Researcher: The target is a bacterial four-helix bundle protein, possibly one domain of a longer chain, and the binder is a nanobody.

Target sequence: MTENFQHKELAQGRWFSFDLMEQLGNIGSEVNRAINWKNKSDKQRSTNAFHRALELIYLTVEDKKNRKRLHEILLMREALCDFFVGQNQFKSTDQSWQKYFLQFGYAARRNRL

Starting nanobody: QVQLVESGGGSAQPGGSLRLSCAVSGSPFIPHALGWFRQAPGKQRELVARIIAFGGETNYADSVKGRFTISRDNGWNTVYLQSNSLKPEDSAVYYCNVVVFRFDSGEFYNYWGQGTQVTVSS

Here is the predicted structure of the unmutated complex.
């Protein structure tokens, strides 16, 4: 069901040309947007950014090159949902999510040397 | 809490093989890296092999490249070290290690097993 899929062009191919570190970096950007709007008390824009992050995670799970990494990708999704729409059983914070996603930006830059 | 239990150690002849296993258990966690370290008597603990969770990249000590292979199952319940072409200098206590990112602190934590002895006869 892609009729309301905000990343329709990505779903059709471009996303699958990215390696996993780039995919996780883009997911992190949407998570940071969701956090920023939440802190500005803009629930609509925060929710929209969170849903875009979930859409990118869905595409990342569908990417065949990530088949051996699905468990950690799905655990990250579980923790993210727990934070934004759950009981926060992981006790996540805005800062811990920002720190979490920093590792993928650094790793992507290192691998491109 | 994360618990690591090594197994598969023992004695081998030079040129032989051993497969070490590390059972990983505890509360759900998002792994960052898993690896094997070793320590011989009178020496410092050294990295043998490591696998990065999301990147899948592996790193090996120069002394084991081409002879040892690290792997894991998709659920991160078990990490393996296939140790081929064993030499007397591979004799050591082998330790499993997991690096975990914790969302409550925003920090990386190391967890260690108790070790398993590998002895290669001279």
């Amino acid at each position: 069901m892609t009729e309301n899929f905000q990343h329709k062009e990505l779903a059709q191919g471009r996303w699958f040309s990215f390696d996993l570190m780039e995919q996780l970096g883009n997911i992190g950007s949407e998570v940071n947007r969701a956090i920023n709007w939440k802190n500005k008390s803009d629930k609509q824009r925060s929710t929209n950014a969170f849903h875009r992050a979930l859409e990118l995670i869905y595409l990342t799970v569908e990417d065949k090159k990530n088949r051996k990494r699905l468990h950690e990708i799905l655990l990250m999704r579980e923790a993210l949902c727990d934070f934004f729409v759950g009981q926060n059983q992981f006790k996540s914070t805005d800062q811990s999510w920002q720190k979490y996603f920093l590792q993928f930006g650094y790793a992507a830059r290192r691998n491109r040397l | 809490q994360v618990q690591l239990v090594e197994s598969g150690g023992g004695s081998a002849q030079p040129g032989g093989s051993l497969r070490l296993s590390c059972a990983v258990s505890g509360s759900p966690f998002i792994p960052h890296a898993l690896g094997w370290f070793r320590q011989a008597p009178g020496k410092q603990r050294e990295l043998v092999a490591r696998i990065i969770a999301f990147g899948g990249e592996t790193n090996y000590a120069d002394s084991v490249k081409g002879r040892f292979t690290i792997s894991r199952d998709n659920g991160w319940n078990t990490v393996y070290l296939q140790s081929n072409s064993l030499k007397p200098e591979d004799s050591a206590v082998y330790y499993c290690n997991v690096v975990v990112f914790r969302f409550d602190s925003g920090e990386f934590y190391n967890y260690w097993g108790q070790g398993t002895q590998v002895t290669v006869s001279s």

With each chain numbered sequentially, rather than by an antibody scheme, where is the site?

Modeller: It spans helical surface and adjoining loops. The target offers hydrophobic side chains such as Leu20, Leu24, Leu75, Trp97 and Phe104, alongside charged ones such as Glu72 and Lys99. All three binder CDR loops and some framework residues reach it. Every structure and binding outcome here is a model's prediction, untested by experiment.

Researcher: Each variant edits the best design so far. What about binder isoleucine 30 to tyrosine with phenylalanine 54 to tryptophan?

Modeller: Computed binding drops sharply, and no reliable pose emerges. In CDR1, Ile30 lay against target Leu75, Met76 and Tyr100; in CDR2, Phe54 nestled among target Leu20, Leu24, Glu72, Ile73 and Phe104. Either larger ring may crowd its site.

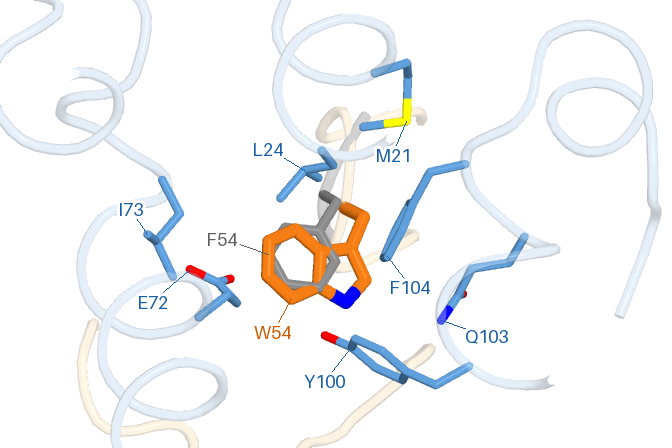
Phenylalanine 54 to tryptophan near target Leu24, Ile73 and Phe104, with the old side chain gray, the new one orange and target residues blue. Throughout, dashed lines are the polar contacts of just the one model drawn; the description keeps to bonds found in a majority of the models.

Researcher: Isoleucine 30 to glutamate, with phenylalanine 103 to threonine?

Modeller: This is predicted to bind far worse, with no dependable placement. Glutamate brings charge to a greasy contact, while threonine probably cannot fill the space CDR3's Phe103 occupied among target Ala79, Ser92, Ser96, Trp97 and Tyr100.

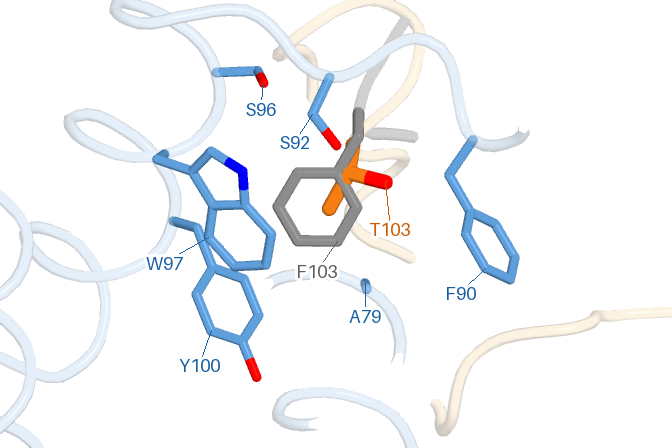
Phenylalanine 103 to threonine, with target Ala79, Trp97 and Tyr100.

Researcher: Glutamate 57 to threonine, with phenylalanine 103 to tyrosine?

Modeller: Predicted affinity is much lower, and the pose is uncertain. Binder Glu57 in CDR2 had no stable contact, so I suspect the added hydroxyl at 103 fits poorly, though the edits aren't separated.

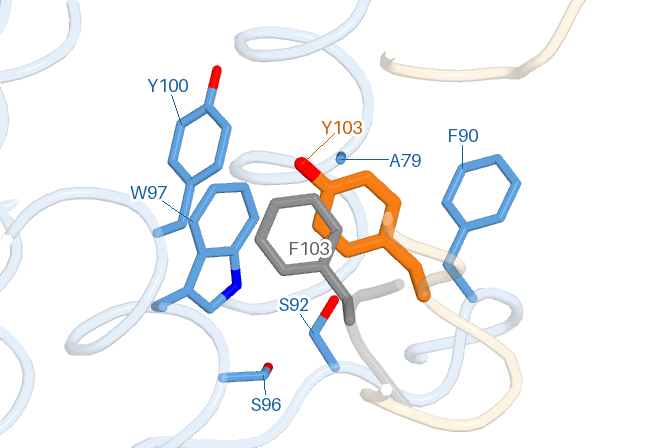
Phenylalanine 103 to tyrosine, with target Ser92, Ser96 and Trp97.

Researcher: Phenylalanine 101 to tyrosine and glycine 106 to tyrosine, both in CDR3?

Modeller: The pair is predicted to impair binding severely, leaving no trustworthy pose. Phe101 rested on target Ser96, Lys99 and Tyr100, while Gly106 grazed Ser96 and Lys99. There may be too little room for the added bulk.

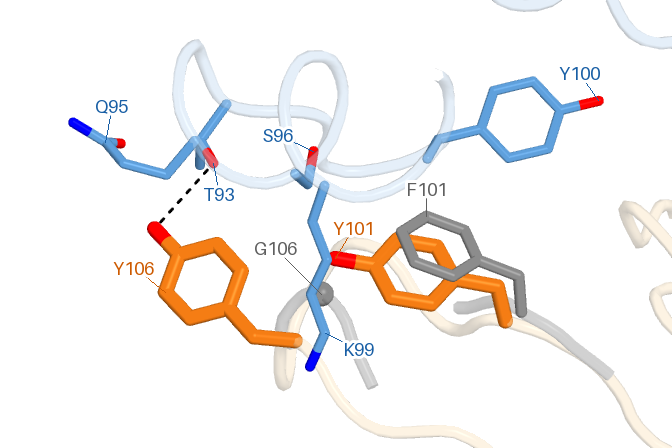
Phenylalanine 101 to tyrosine and glycine 106 to tyrosine, with target Ser96, Lys99 and Tyr100.

Researcher: Proline 28 to arginine, with phenylalanine 108 to tyrosine?

Modeller: Computed binding goes up, and both edits carry forward. In CDR1, Pro28 only brushed target Phe90; arginine's long side chain lies against Gln89 and Phe90 and hydrogen-bonds to Gln89. CDR3's residue 108 just skims target Gln103 either way, so arginine is the likelier contributor.

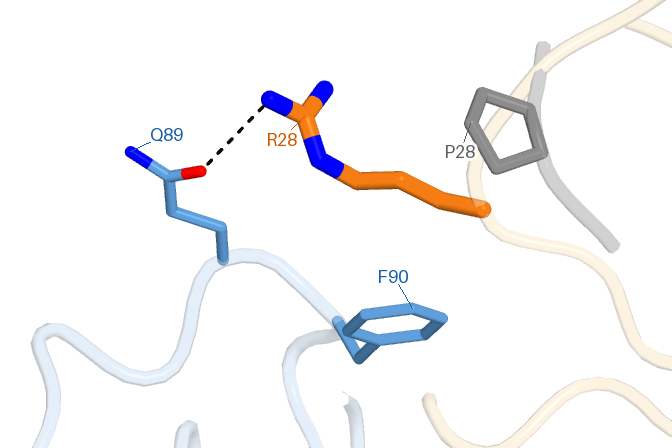
Proline 28 to arginine, with target Gln89 and Phe90.

Researcher: Glycine 55 to histidine, with phenylalanine 103 to methionine?

Modeller: This is predicted to bind better and becomes the best design so far. In CDR2, His55 packs against target Met21, which glycine hardly reached. Flexible, hydrophobic Met103 retains target Phe90, Ser92, Ser96 and Trp97 and the backbone hydrogen bond to Ser96, giving up Ala79 and Tyr100. Binder Gly75 gains a backbone bond to target His71, while Ile30 leaves target Leu75 and Met76. Neither edit can take sole credit.

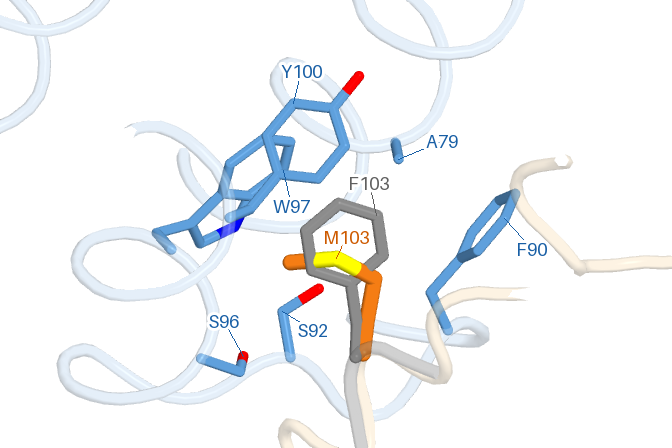
Phenylalanine 103 to methionine, with target Phe90, Ser96 and Trp97.

Researcher: Arginine 28 to threonine, with aspartate 104 to proline?

Modeller: Predicted affinity falls steeply, and the binder has no convincing placement. Threonine is probably too short to replace arginine along target Gln89 and Phe90. Proline could distort CDR3 where Asp104 met target Lys91.

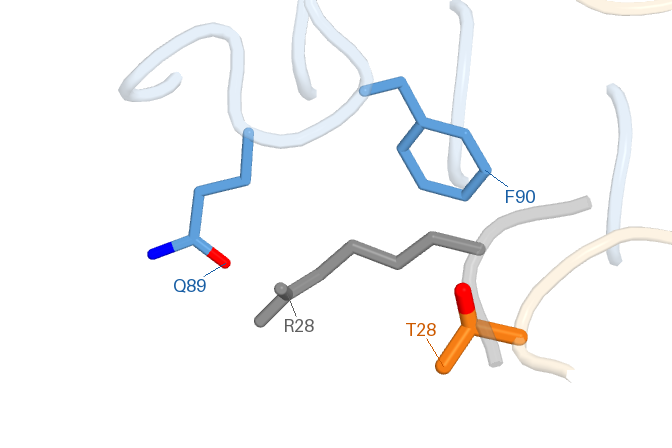
Arginine 28 to threonine, with target Gln89 and Phe90.

Researcher: Phenylalanine 101 to tyrosine, with tyrosine 108 to tryptophan?

Modeller: It is predicted to bind worse. The binder adopts a different pose: Tyr101 meets target Phe50, His51, Leu54 and Val85, hydrogen-bonding to His51, and Trp108 packs against Val85 and bonds to its backbone. These contacts apparently don't repay leaving the original arrangement.

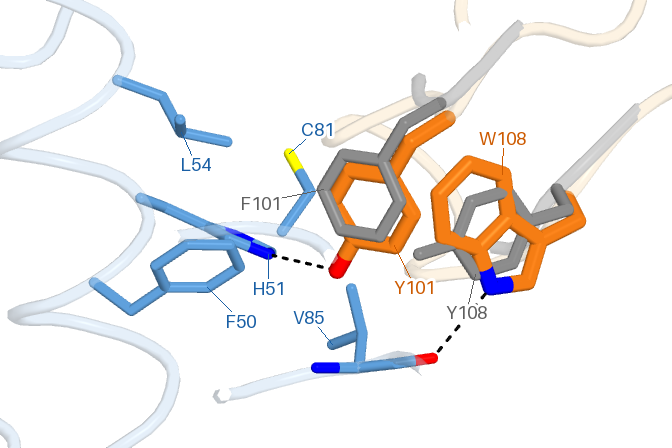
Phenylalanine 101 to tyrosine and tyrosine 108 to tryptophan, with target Phe50, His51 and Val85.

Researcher: Histidine 32 to glutamine, with phenylalanine 101 to tyrosine?

Modeller: Computed binding goes down. In CDR1, Gln32 preserves histidine's hydrogen bond to target Gln103. Tyr101 keeps phenylalanine's packing and adds hydrogen bonds to the backbone of target Ser96 and Tyr100. The contacts don't explain the decline.

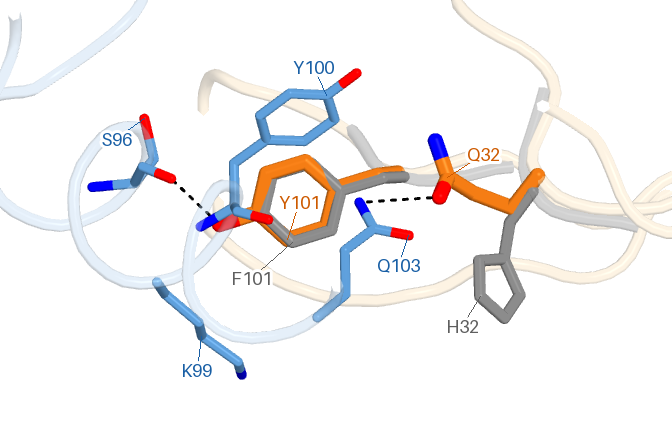
Histidine 32 to glutamine and phenylalanine 101 to tyrosine, with target Ser96, Tyr100 and Gln103.

Researcher: Phenylalanine 54 to tyrosine, with glutamate 107 to isoleucine?

Modeller: Predicted affinity is far lower. Tyr54 touches target Met21 and Phe104 but loses Leu20, Leu24, Glu72, Ile73 and Tyr100, suggesting that a hydroxyl suits this largely hydrophobic pocket poorly. Ile107 also forfeits CDR3's salt bridge to target Lys99, and binder Arg28 slips off target Gln89.

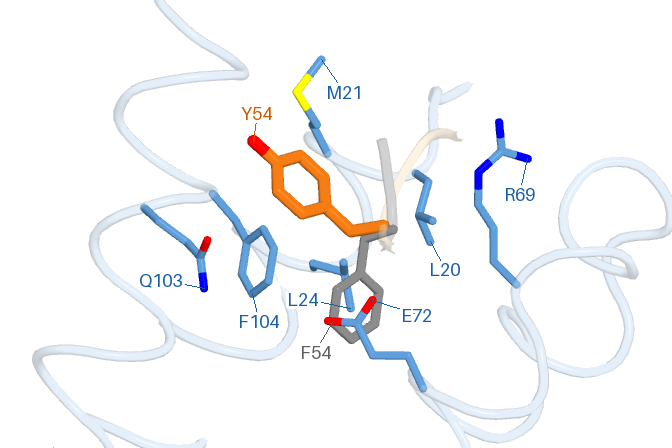
Phenylalanine 54 to tyrosine, with target Leu20, Met21, Leu24 and Phe104.

Researcher: Phenylalanine 54 to valine, with glutamate 107 to glycine?

Modeller: These are predicted to impair binding greatly. Valine stays hydrophobic but no longer reaches target Leu24, Ile73 or Tyr100, and glycine cannot form the Lys99 salt bridge. Framework Gly75 and Trp76 lose their hold on target His71 and Glu72, despite small gains elsewhere. An underfilled pocket and the missing charge could both matter.

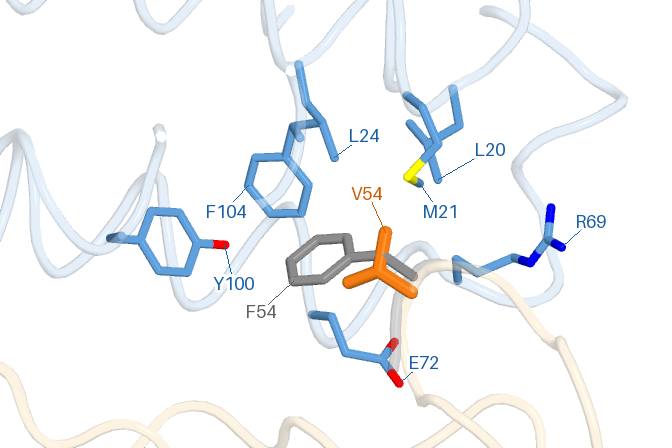
Phenylalanine 54 to valine, with target Leu20, Leu24 and Phe104.

Researcher: Phenylalanine 29 to leucine, with phenylalanine 101 to leucine?

Modeller: Computed binding falls a long way. Leu101 keeps target Lys99 and Tyr100 but loses Ser96. CDR1's residue 29 loses its light touch on target Phe90, and binder Met103 leaves Phe90 too. The flat rings may provide support that branched leucine cannot.

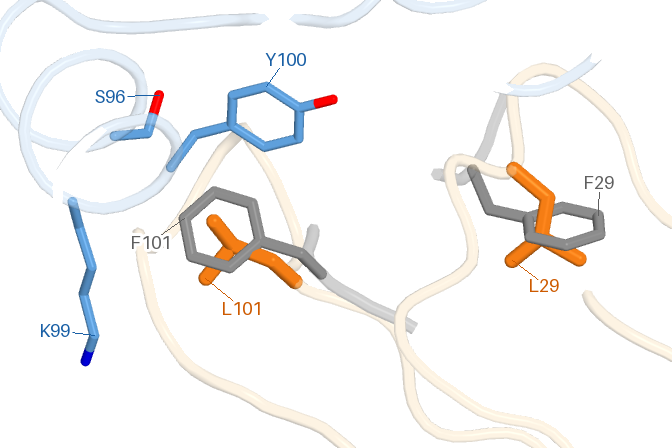
Phenylalanine 29 to leucine and phenylalanine 101 to leucine, with target Ser96, Lys99 and Tyr100.

Researcher: Phenylalanine 101 to tryptophan alone?

Modeller: Predicted affinity is lower. Tryptophan covers the same target residues, but the salt bridge from binder Glu107 to target Lys99 disappears. The larger ring may disturb that neighbouring pair.

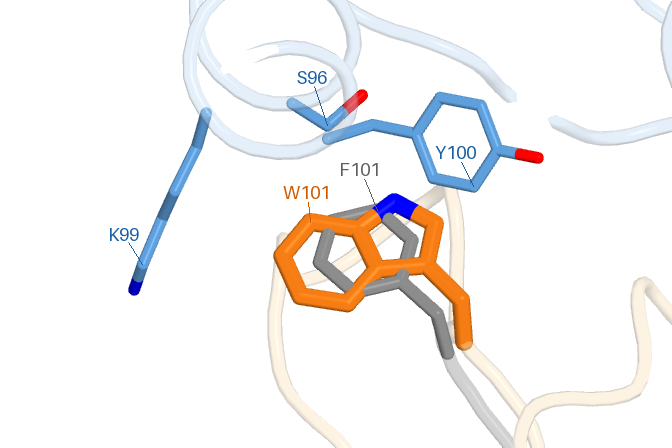
Phenylalanine 101 to tryptophan, with target Ser96, Lys99 and Tyr100.

Researcher: Arginine 28 to aspartate?

Modeller: That is predicted to bind much worse. Aspartate loses target Gln89 and scarcely reaches Phe90, although binder Ile30 regains target Leu75. This single edit shows that position 28 matters, but it changes length and charge together.

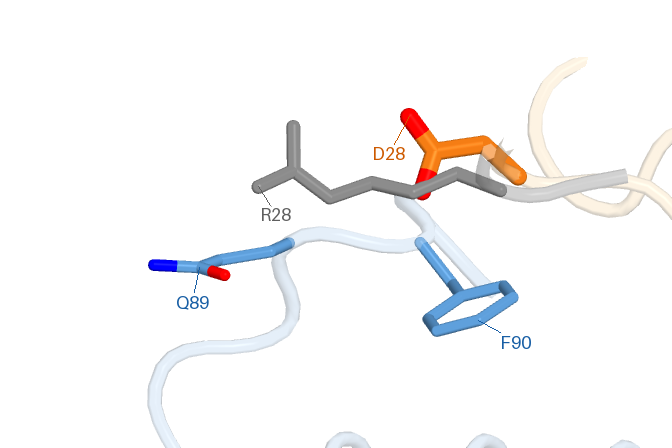
Arginine 28 to aspartate, with target Gln89 and Phe90.

Researcher: Glycine 56 to aspartate?

Modeller: The edit is predicted to improve binding and joins the best design so far. This CDR2 glycine had no lasting contact, whereas aspartate forms a salt bridge with target Arg69. Binder Ile30 also settles against target Leu75 and Phe90. Pairing with that positive loop residue plausibly drives the gain.

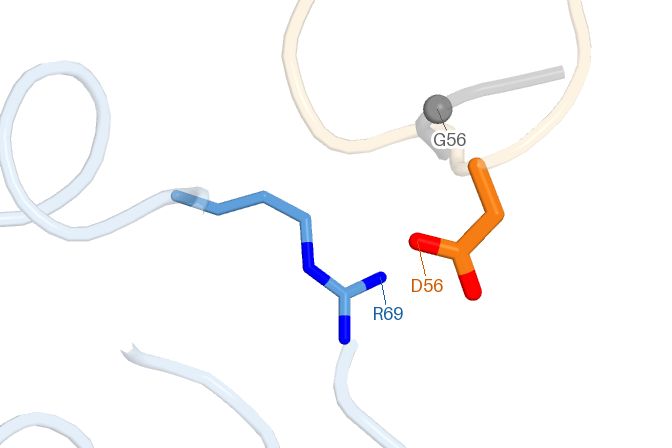
Glycine 56 to aspartate, with target Arg69.

Researcher: Glycine 106 to arginine?

Modeller: Computed binding goes down drastically, with no credible pose. In the best design so far, Gly106 makes a backbone hydrogen bond to target Lys99. Arginine would bring bulk and a like charge into that close approach.

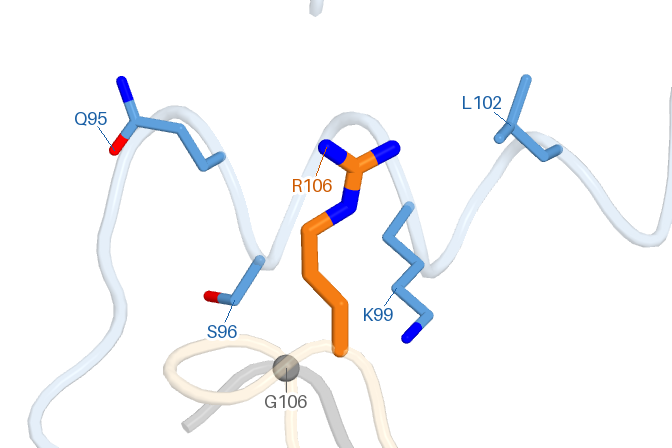
Glycine 106 to arginine, with target Gln95, Ser96 and Lys99.

Researcher: Phenylalanine 101 to lysine, with glycine 106 to phenylalanine?

Modeller: The variant is predicted to bind far worse, and its placement is unresolved. Lysine replaces a packing ring with positive charge beside target Lys99, while phenylalanine may obstruct the backbone contact at 106. Either could be responsible.

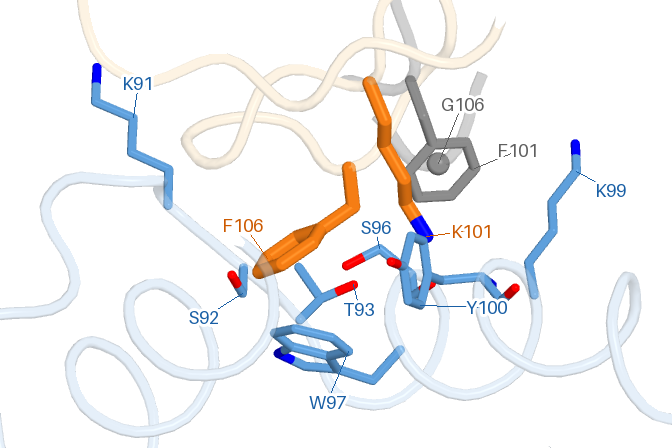
Phenylalanine 101 to lysine and glycine 106 to phenylalanine, with target Ser96, Lys99 and Tyr100.

Researcher: Isoleucine 30 to threonine, with aspartate 56 to glutamate?

Modeller: Predicted affinity is much lower, without a reliable pose. Threonine offers less hydrophobic surface to target Leu75 and Phe90. Glutamate keeps the charge, but its extra length might misalign the bridge to target Arg69.

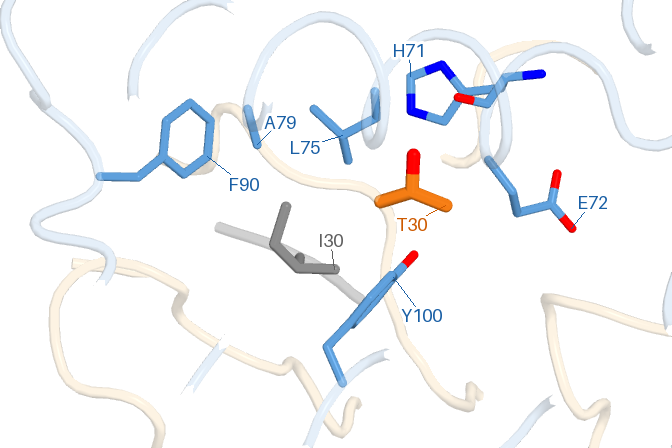
Isoleucine 30 to threonine, with target Leu75 and Phe90.

Researcher: Glycine 106 to valine?

Modeller: It is predicted to impair binding heavily. The pose shifts, the backbone bond to target Lys99 goes, and binder Met103 loses target Phe90. Since even this modest, uncharged side chain fares like the larger ones, the loop probably needs glycine's small size or backbone freedom.

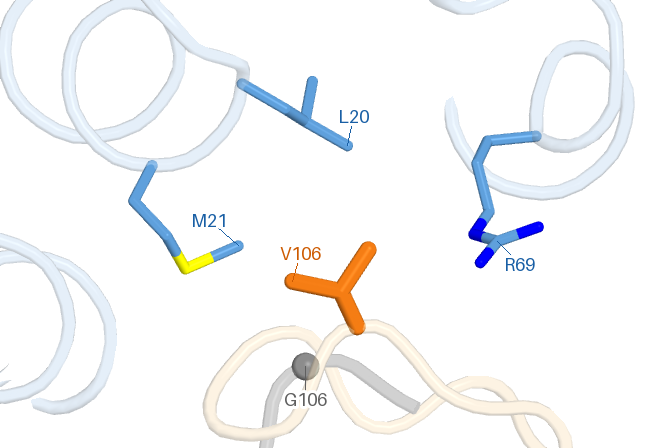
Glycine 106 to valine, with target Leu20, Met21 and Arg69.

Researcher: Which design is best overall?

Modeller: The one carrying proline 28 to arginine, glycine 55 to histidine, glycine 56 to aspartate, phenylalanine 103 to methionine and phenylalanine 108 to tyrosine. It is predicted to bind far better than the start, with a confidently modelled interface.

Final nanobody: QVQLVESGGGSAQPGGSLRLSCAVSGSRFIPHALGWFRQAPGKQRELVARIIAFHDETNYADSVKGRFTISRDNGWNTVYLQSNSLKPEDSAVYYCNVVVFRMDSGEYYNYWGQGTQVTVSS

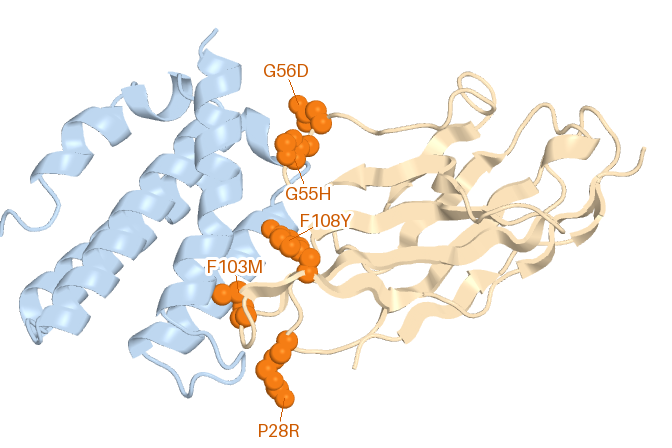
The whole final complex, with the target pale blue, the binder pale orange and side chains that differ from the start as orange spheres.

Researcher: What does this target want from a binder?

Modeller: The predictions favor hydrophobic side chains of closely matched size: Phe54 in the target pocket around Leu20, Leu24, Ile73 and Phe104, Ile30 against target Leu75 and Phe90, Phe101 along target Ser96, Lys99 and Tyr100, and Met103 beside target Trp97. Around them, they favor long Arg28 reaching target Gln89 and Phe90, His55 on target Met21, negative Asp56 opposite target Arg69, and glycine at 106 beside target Lys99. Framework Arg72, Gly75 and Trp76, never edited, add contacts around target His71 and Glu72.

They disfavor adding a side chain at binder position 106, putting a short one at 28 or enlarging the ring at 101. Paired edits also caution, less conclusively, against resizing 54, putting polar groups at 30, 54, 101 or 103, and removing the negative charge at 107. The predicted gains come with new contacts from positions that hardly reached the target, while the hydrophobic core stays filled.